Reading an antibody interface with a Haloferax DUF4258 protein

The starting design is an antibody Fv that sits against a DUF4258 domain-containing protein from Haloferax, mainly through CDR-H1 and CDR-H3. All structures and binding effects here are computed predictions, not measurements, and may be mistaken.

Target: MAVEPPPAEFTAYEPTRHVIQHAKGLSKGPNRHVDADLLRECIESGAARKVNRGMWRFEKEIAGVEFAVVVSSDSNEIITAFPTVVNRAEAEHIGYWADDELDDLEAAQEYHEQKPREY

Starting design: VH: EVQLVQSGAEVKKPGASVKVSCKASGYPISRFDIHWVRQAPGQGLEWIGGINVYDGETKYRQKFQGRVTMTADTSTSTVYMELSSLRSEDTAVYYCARARRKGRSIDDPGPLLVWGQGTLVTVSS VL: DVQVTQSPSSLSASVGDRVTITCRSSQSLLDSKGKNLLSWYLHKPGKAPQLLIYEASKRASGVPDRFSGSGSGTDFTLTISSLQPEDFATYYCMQDYEYPLTFGQGTKVEIK

Predicted starting complex, target first:
């Protein structure tokens, strides 16, 4: 059954307070290193996947790290974003992420693996 | 993937200056430390210095301190190295290279992962 | 400054030979996290240097497994297990333990 994906344009969405707090480094827990440029890249060139009614996920690999950006197609909001896979060896080779950033991203990936999610 | 493309060969007279560019593609350069290494004819590789593109902080080998300036333009993803008061012994191929970062500071060096194609600078009268 | 010294300065070898190049540092390159901060590069005339090995023993992406690195502290070795025609080049070690970054003087590997 074909379902029309949500807009692949970053400007179609508003970030939630949760996303803004993470982007500013003000959230508790491991730093996810998600900024506006990363959100834009995931939404505009990532693979869209429906999560459930009104909720979509954009997935993109950024320099050896896979991210998921979850949006609501009902409210046009960016609900959350987090790393899903860290390929440490590839990321070290590319060198886009600093070692301490990769440490944070691995911790954030583990945090989300241990936490049940509807999306 | 990530590539570094340098400006073309230069011929200069002693006492002049040269400014070599190094442009990154693939990823924003602001997340990279860019280093410069040269090789004079018949010689080995010699590190000149490096720049953290995000904050503009630099490290220079002492023999070049006072003659070298490294700068970055994040809007064009380009780093520049300017070497002044050129001498014949500055004749070399100059390479830029992207280093692996351990943190956000240039203070912690790393291996040179990706290299530009090189720029021949010839200093002759 | 940390100095690194390579041996030999040059060598001649035949395709299929095992080649060993050594690099000795004037001080330990072992950091507080247990990493040996030495890398190996291949350099052919007219081409950019290419990273082969970092952290003494980790192969860079796309580097054939005939290249291996070993050693710790002050003594390091690059080994090419079976020399191929494309492997004749000059090889450099470099320390990234502290500034200034310093290279060995190079080892030229020539095919007989």
């Amino acid at each position: 059954m074909a379902v029309e994906p949500p807009p692949a344009e970053f400007t179609a969405y508003e970030p939630t307070r949760h996303v803004i707090q993470h982007a500013k480094g003000l959230s508790k827990g491991p730093n996810r290193h998600v900024d506006a440029d990363l959100l834009r890249e995931c939404i505009e060139s990532g693979a869209a996947r429906k999560v459930n009614r009104g909720m979509w996920r954009f997935e993109k690999e950024i320099a050896g790290v896979e991210f998921a950006v979850v949006v609501s197609s009902d409210s046009n909001e960016i609900i959350t974003a987090f790393p899903t896979v860290v390929n440490r060896a590839e990321a070290e080779h590319i060198g886009y992420w600093a070692d301490d950033e990769l440490d944070d991203l691995e911790a954030a990936q583990e945090y989300h693996e241990q936490k049940p999610r509807e999306y | 993937e990530v590539q570094l493309v340098q400006s073309g060969a230069e011929v200069k007279k002693p006492g002049a200056s040269v400014k070599v560019s190094c442009k990154a593609s693939g990823y924003p350069i602001s997340r990279f430390d860019i280093h410069w290494v040269r090789q004079a004819p018949g010689q080995g590789l010699e590190w000149i210095g490096g720049i953290n593109v995000y904050d503009g902080e630099t490290k220079y080998r002492q023999k070049f301190q006072g003659r070298v300036t490294m700068t970055a333009d994040t809007s064009t993803s380009t780093v520049y190295m300017e070497l002044s008061s050129l001498r014949s012994e500055d004749t070399a191929v100059y390479y830029c290279a992207r280093a692996r970062r351990k943190g956000r500071s240039i203070d912690d060096p790393g291996p040179l992962l990706v290299w530009g194609q090189g720029t021949l600078v010839t200093v002759s009268s | 400054d940390v100095q690194v010294t390579q041996s030999p300065s040059s060598l001649s070898a035949s395709v299929g030979d095992r080649v060993t190049i050594t690099c000795r540092s004037s001080q330990s390159l072992l950091d507080s996290k247990g990493k040996n901060l030495l890398s190996w590069y291949l350099h052919k005339p007219g081409k950019a240097p290419q990273l082969l090995i970092y952290e003494a023993s980790k192969r860079a992406s796309g580097v054939p497994d005939r290249f291996s690195g070993s050693g710790s502290g002050t003594d390091f070795t690059l080994t090419i297990s079976s020399l191929q025609p494309e492997d004749f080049a000059t090889y450099y070690c470099m320390q990234d333990y502290e500034y200034p970054l310093t290279f060995g003087q190079g080892t030229k590997v020539e095919i007989k």

Residues are numbered sequentially along each chain. VH Tyr27, Arg31 and Phe32 gather around Tyr96 in a target loop, while VH Arg98, Arg101 and Lys102 hydrogen-bond to the nearby target backbone. VH Arg31, Arg100 and Arg101 form salt bridges with acidic residues in the flanking helices, and VL touches target Glu92 and His93.

Q: VH Pro28 grazes target Tyr96, and VH Leu113 brushes target Glu92 through Gly95. What happens with tyrosine in place of both?

A: Predicted binding is reduced, and the variant cannot be placed reliably on the target. The rings may be too bulky, though neither mutation is tested alone here.

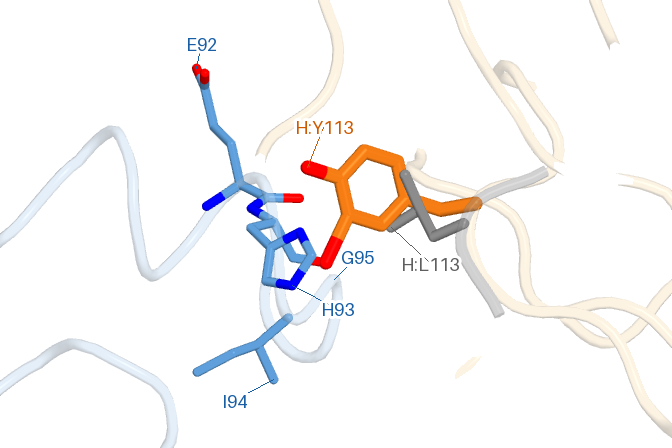
Tyrosine (orange) in place of VH Leu113 (gray), with target Glu92, His93, Ile94 and Gly95 (blue). These views use one predicted model apiece and draw its polar contacts as dashes; the discussion ignores those that don't recur across predictions.

Q: VH Arg31 lies against target Tyr96 and Trp97 and forms a salt bridge with Glu101. How does valine in place of Arg31 fare?

A: It is predicted to bind more weakly, with no dependable pose. Short, neutral valine probably lacks the reach and charge to serve both the rings and the acid.

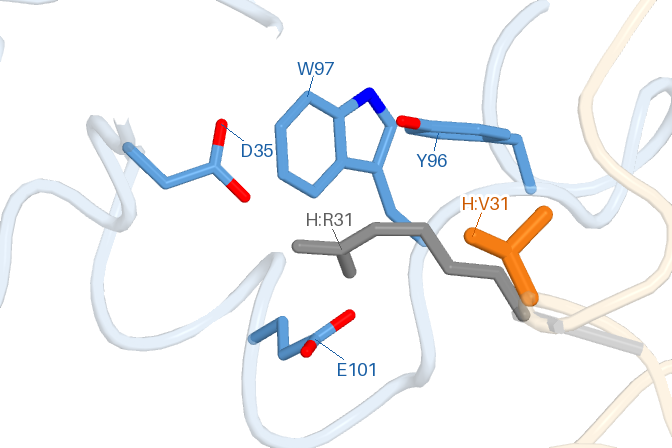
Valine in place of VH Arg31, overlaid on the reference pose near target Tyr96, Trp97 and Glu101.

Q: What about glycine in place of VH Arg100, which pairs with target Glu92 and Asp99?

A: The variant underperforms in silico, and its placement is uncertain. A long, positive side chain likely suits this acidic patch, and glycine may also loosen CDR-H3.

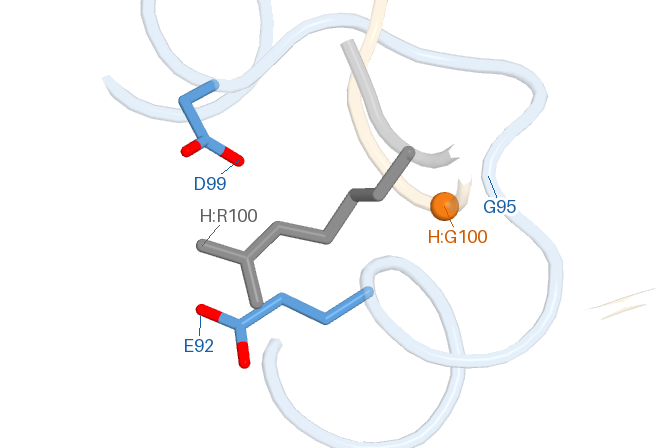
Glycine in place of VH Arg100, overlaid on the reference pose near target Glu92, Gly95 and Asp99.

Q: VH Tyr27 rests on target Ala63, Ile94 and Tyr96. What does isoleucine in place of Tyr27 do?

A: Predicted binding is essentially unchanged, so tyrosine stays. Isoleucine keeps only the Tyr96 contact, and target Glu92 loses its bonds to VH Arg100 and VL Tyr54. Hydrophobic contact with target Tyr96 may be enough here.

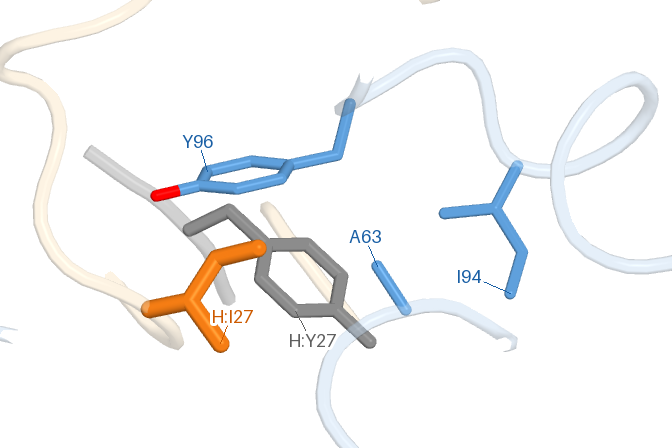
Isoleucine in place of VH Tyr27, with target Ala63, Ile94 and Tyr96.

Q: What follows from phenylalanine in place of VH Pro28, at the edge of target Tyr96?

A: Predicted binding is reduced, and no clear pose emerges. This lone mutation suggests that CDR-H1 benefits from proline's compact shape or restrained backbone.

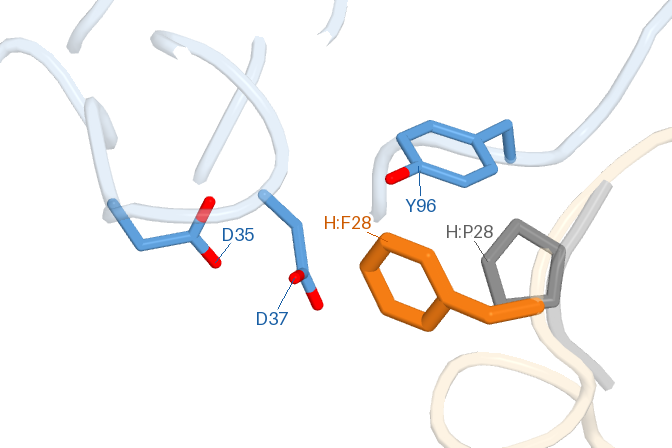
Phenylalanine in place of VH Pro28, overlaid on the reference pose near target Asp35, Asp37 and Tyr96.

Q: VH Arg98 leans on target Ile94 and hydrogen-bonds to its backbone. How does tyrosine in place of Arg98 compare?

A: It is predicted to bind more tightly and becomes the reference. Tyrosine keeps the hydrogen bond but gives up the packing, so the contacts do not explain the gain.

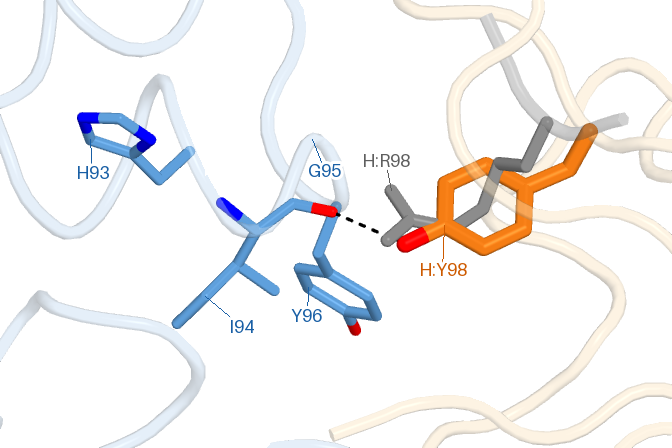
Tyrosine in place of VH Arg98, with target His93, Ile94, Gly95 and Tyr96.

Q: VH Arg31 meets target Tyr96, Trp97 and Glu101, VH Tyr98 bonds to target Ile94, and VL Ser61 touches target His93. What comes of leucine in place of Arg31, tryptophan in place of Tyr98 and glutamine in place of Ser61?

A: Predicted binding falls sharply, leaving no trustworthy pose. Leucine, like valine, cannot form a salt bridge, which may contribute, but the three effects cannot be separated.

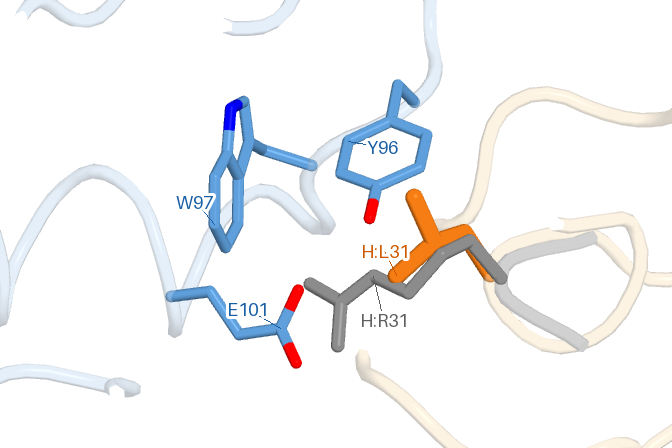
Leucine in place of VH Arg31, overlaid on the reference pose near target Tyr96, Trp97 and Glu101.

Q: The framework residue VL Tyr54 now only skims target Glu92. What is the effect of lysine in place of Tyr54?

A: The variant is predicted to bind much more weakly, and its pose is unresolved. So faint a contact does not explain the drop, but a nearby acid clearly does not guarantee that positive charge helps.

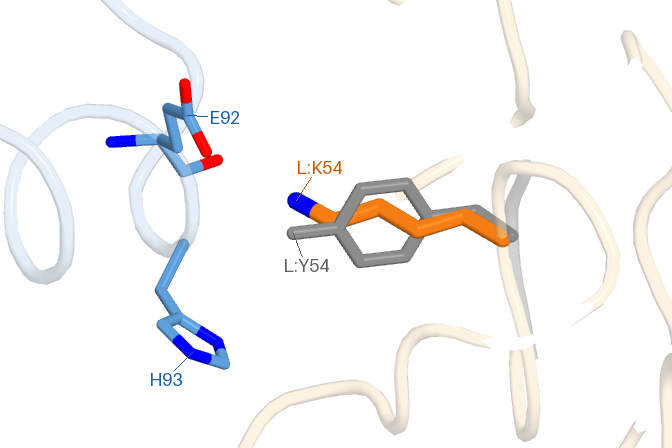
Lysine in place of VL Tyr54, overlaid on the reference pose near target Glu92 and His93.

Q: VH Phe32 contacts target Tyr96, VH Tyr98 bonds to target Ile94, and VH Arg100 pairs with target Asp99. What about methionine in place of Phe32, arginine in place of Tyr98 and lysine in place of Arg100?

A: The combination outperforms the reference in silico and is carried forward. Met32 still meets target Tyr96, the restored Arg98 bonds to the target backbone at Ile94 and Gly95, and Lys100 trades the salt bridge for a bond to the backbone of target Glu92. VH Pro28 gains contact with target Asp37 and Glu41 and a backbone hydrogen bond to Tyr96, while backbone bonds from VH Arg101 to target Asp99 and VH Lys102 to target Asp100 disappear. The loops may be settling into a better joint fit, with no single mutation earning the credit.

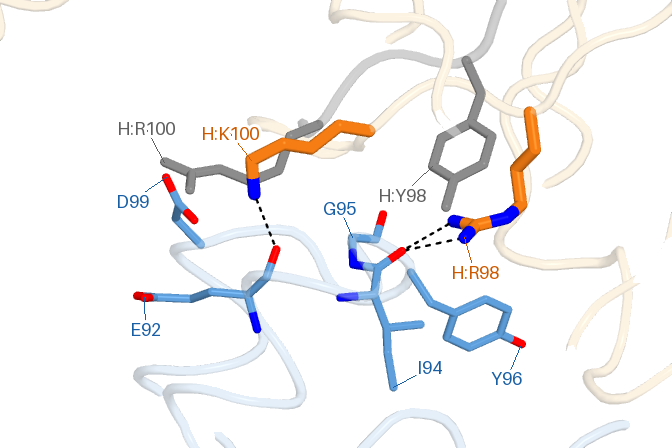
Arginine in place of VH Tyr98 and lysine in place of VH Arg100, with target Glu92, Ile94, Gly95 and Asp99.

Q: VH Pro28 holds those new contacts, while VH Arg101 bonds to the target backbone at Gly95 and Tyr96, touches Ala98 and pairs with Glu101. What happens with phenylalanine in place of Pro28 and glutamine in place of Arg101?

A: Predicted binding is greatly reduced. Phe28 lies against target Asp37, Leu38 and Glu41, and Gln101 keeps the Gly95 bond and touches target Tyr96 and Ala98. However, their hydrogen bonds to Tyr96 and the salt bridge vanish, as does the bond from VH Lys102 to target Asp99. Added packing apparently cannot replace these polar links.

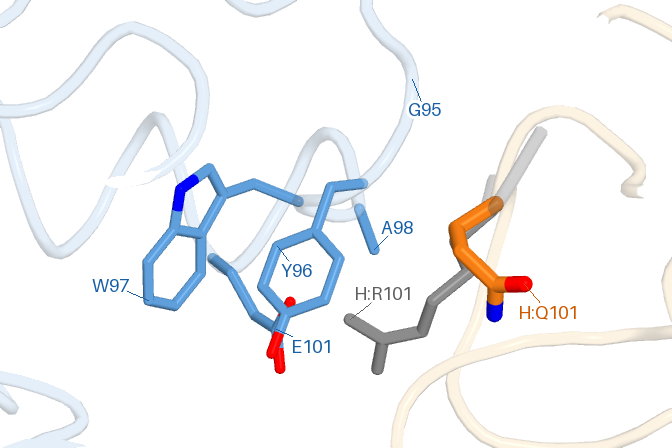
Glutamine in place of VH Arg101, with target Gly95, Tyr96, Ala98 and Glu101.

Q: VH Arg31 now bridges target Asp35 and Glu101 and contacts His33, Tyr96 and Trp97. VH Gly103 grazes target Ala98, and VL Arg59 grazes target His93. How do phenylalanine in place of Arg31, tyrosine in place of Gly103 and aspartate in place of Arg59 fare?

A: They underperform by a wide margin in silico. Phe31 keeps the ring contacts, Tyr103 reaches target Asp100 and VH Pro28 reaches target Ile62, but Asp59 makes no lasting contact and VL Tyr54 loses its bond to target His93. The missing Arg31 salt bridges are one plausible cause.

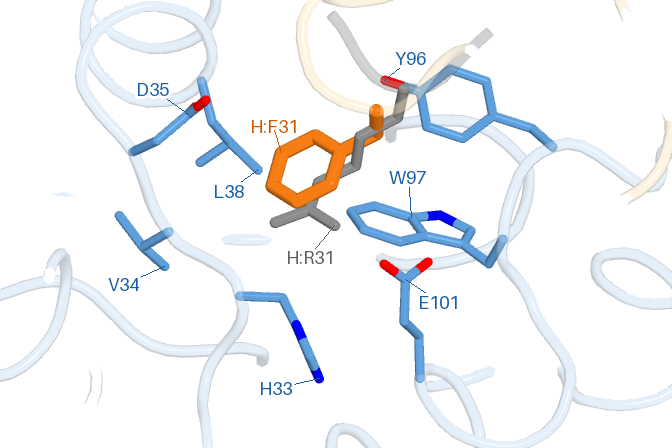
Phenylalanine in place of VH Arg31, with target His33, Asp35, Tyr96, Trp97 and Glu101.

Q: VH Lys102 shares a backbone hydrogen bond with target Asp99, and VL Tyr54 bonds to target His93. What do arginine in place of Lys102 and serine in place of Tyr54 do?

A: Predicted binding is about the same, and the reference stands. Arg102 only brushes target Ala98 and Asp99, and Ser54 has no stable partner, suggesting that the His93 bond is dispensable or its loss is offset.

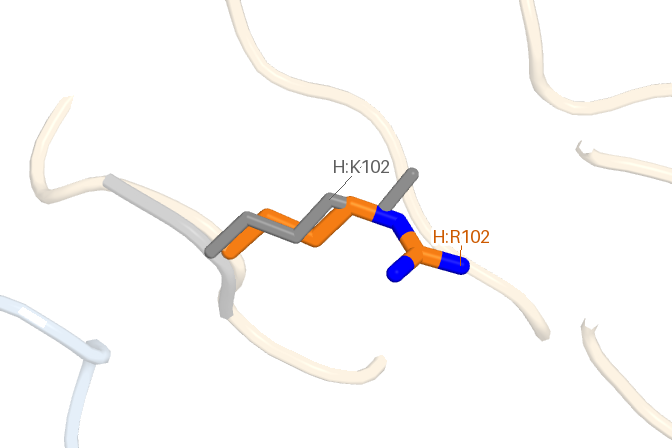
Arginine in place of VH Lys102, with no target residue near enough to draw.

Q: What if arginine in place of VH Lys102, the backbone partner of target Asp99, comes with leucine in place of VH Pro109, which has no consistent target contact?

A: Predicted binding is improved, and both mutations enter the reference. Arg102 retains the backbone bond, and Leu109 stays off the target. The contacts leave the gain unexplained, though a change in CDR-H3 shape or flexibility is possible.

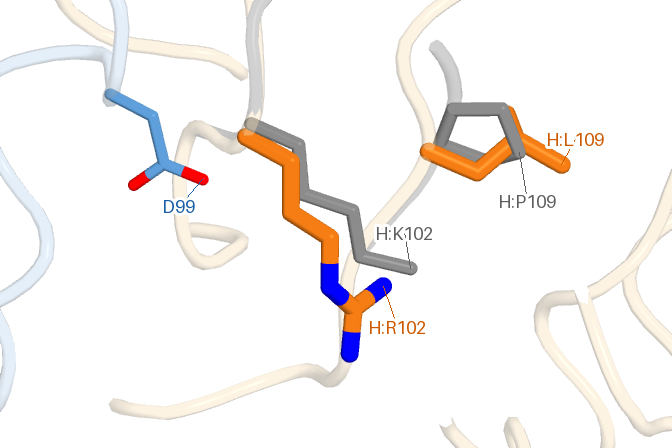
Arginine in place of VH Lys102 and leucine in place of VH Pro109, with target Asp99.

Q: VH Met32 rests on target Tyr96, while VL Ala60 has no regular target partner. What follows from phenylalanine in place of Met32 and glutamate in place of Ala60?

A: The variant is predicted to bind far more weakly. Phe32 still meets target Tyr96, Glu60 grazes target His93, and VH Arg104 gains a salt bridge to target Asp104, but bonds from VH Ser30 to target Asp37 and VH Arg102 to target Asp99 are lost. The rigid ring may shift the loops, or the acidic target may repel glutamate.

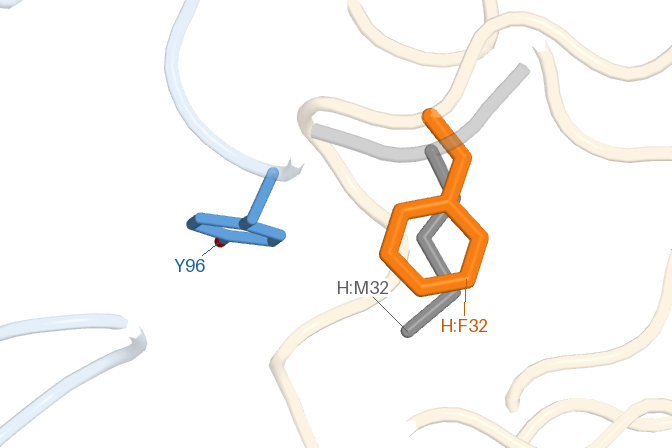
Phenylalanine in place of VH Met32, with target Tyr96.

Q: VH Arg104 pairs with target Asp100 and lies against Glu101. How does tyrosine in place of Arg104 compare?

A: It underperforms in silico. Tyrosine touches both acids without a salt bridge, while VH Arg101 loses target Ala98 and VH Arg102 loses its bond to target Asp99. This acidic helix likely prefers a positive partner.

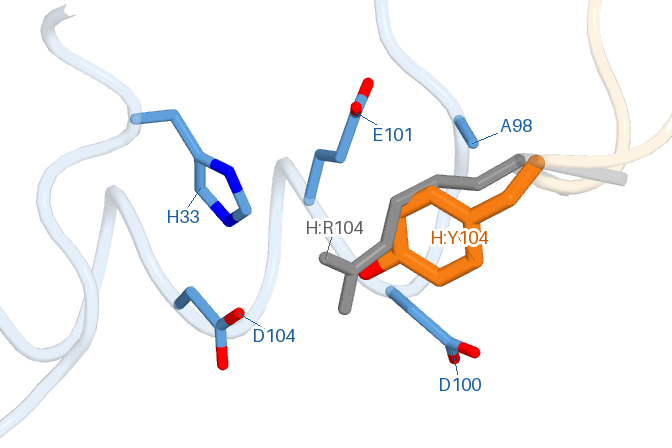
Tyrosine in place of VH Arg104, with target Ala98, Asp100, Glu101 and Asp104.

Q: VH Arg31 engages target Asp35, Tyr96, Trp97 and Glu101, VH Met32 meets target Tyr96, and VH Asp33 has no firm contact. What comes of tyrosine in place of Arg31, leucine in place of Met32 and asparagine in place of Asp33?

A: Predicted binding drops steeply. Leu32 keeps its contact and Asn33 gains none, but Tyr31 merely skims the target. VH Ser30, Arg102 and Arg104 also lose their bonds to target Asp37, Asp99 and Asp100, respectively. Removing Arg31 may unsettle both loops, though the other mutations could contribute.

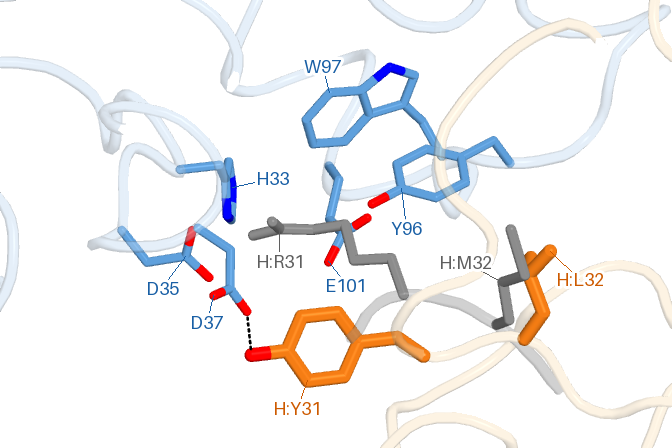
Tyrosine in place of VH Arg31 and leucine in place of VH Met32, with target Asp35, Asp37, Tyr96 and Glu101.

Q: VH Pro28 meets target Asp37 and Tyr96, VH Lys100 bonds to target Glu92, and VH Arg101 holds target Gly95, Tyr96, Ala98 and Glu101. What happens with phenylalanine in place of Pro28, asparagine in place of Lys100 and glutamine in place of Arg101?

A: Much weaker binding is predicted, without a credible pose. Losing positive charge along with proline's restraint probably costs both loops their fit, though each mutation's share is unknown.

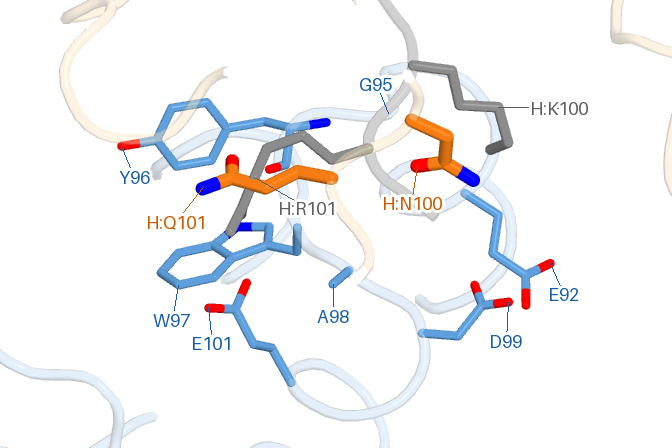
Glutamine in place of VH Arg101 and asparagine in place of VH Lys100, with target Glu92, Tyr96, Asp99 and Glu101.

The best design overall carries VH Met32, Lys100, Arg102 and Leu109, with VH Arg98 restored and VL unchanged. It far outperforms the start in silico, and its interface is modelled with moderate confidence.

Final design: VH: EVQLVQSGAEVKKPGASVKVSCKASGYPISRMDIHWVRQAPGQGLEWIGGINVYDGETKYRQKFQGRVTMTADTSTSTVYMELSSLRSEDTAVYYCARAKRRGRSIDDLGPLLVWGQGTLVTVSS VL: DVQVTQSPSSLSASVGDRVTITCRSSQSLLDSKGKNLLSWYLHKPGKAPQLLIYEASKRASGVPDRFSGSGSGTDFTLTISSLQPEDFATYYCMQDYEYPLTFGQGTKVEIK

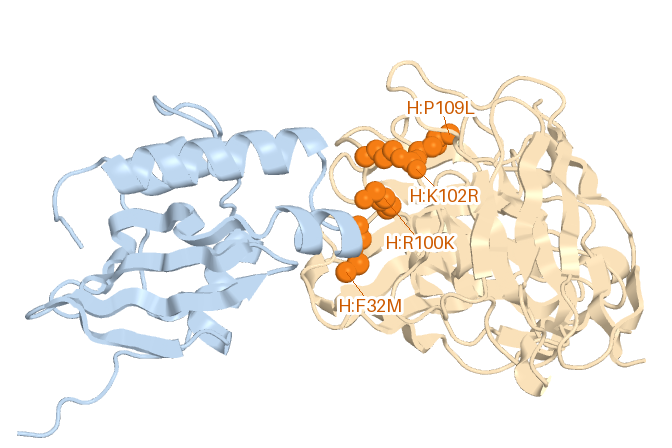
The final complex, with the target pale blue, the binder pale orange and side chains that differ from the start as orange spheres.

The predictions favor a binder that surrounds target Tyr96, hydrogen-bonds to the neighboring backbone and offers long, positive side chains to target Asp35, Asp100 and Glu101. In CDR-H1, that means tyrosine or isoleucine at VH position 27, compact Pro28, a hydrogen-bonding Ser30, flexible Met32 and especially Arg31, which combines packing with salt bridges. In CDR-H3, VH Arg98, Lys100, Arg101 and Arg102 follow the target backbone, while Arg101 and Arg104 pair with acids. Support for VH Met32, Lys100, Arg102 and Leu109 comes only from combined mutations.

The predictions disfavor aromatic rings at VH position 28, neutral replacements at VH positions 31, 100 and 104 and probably 101, and lysine at VL position 54. They favor keeping well-placed charges and backbone hydrogen bonds over trading them for bulk.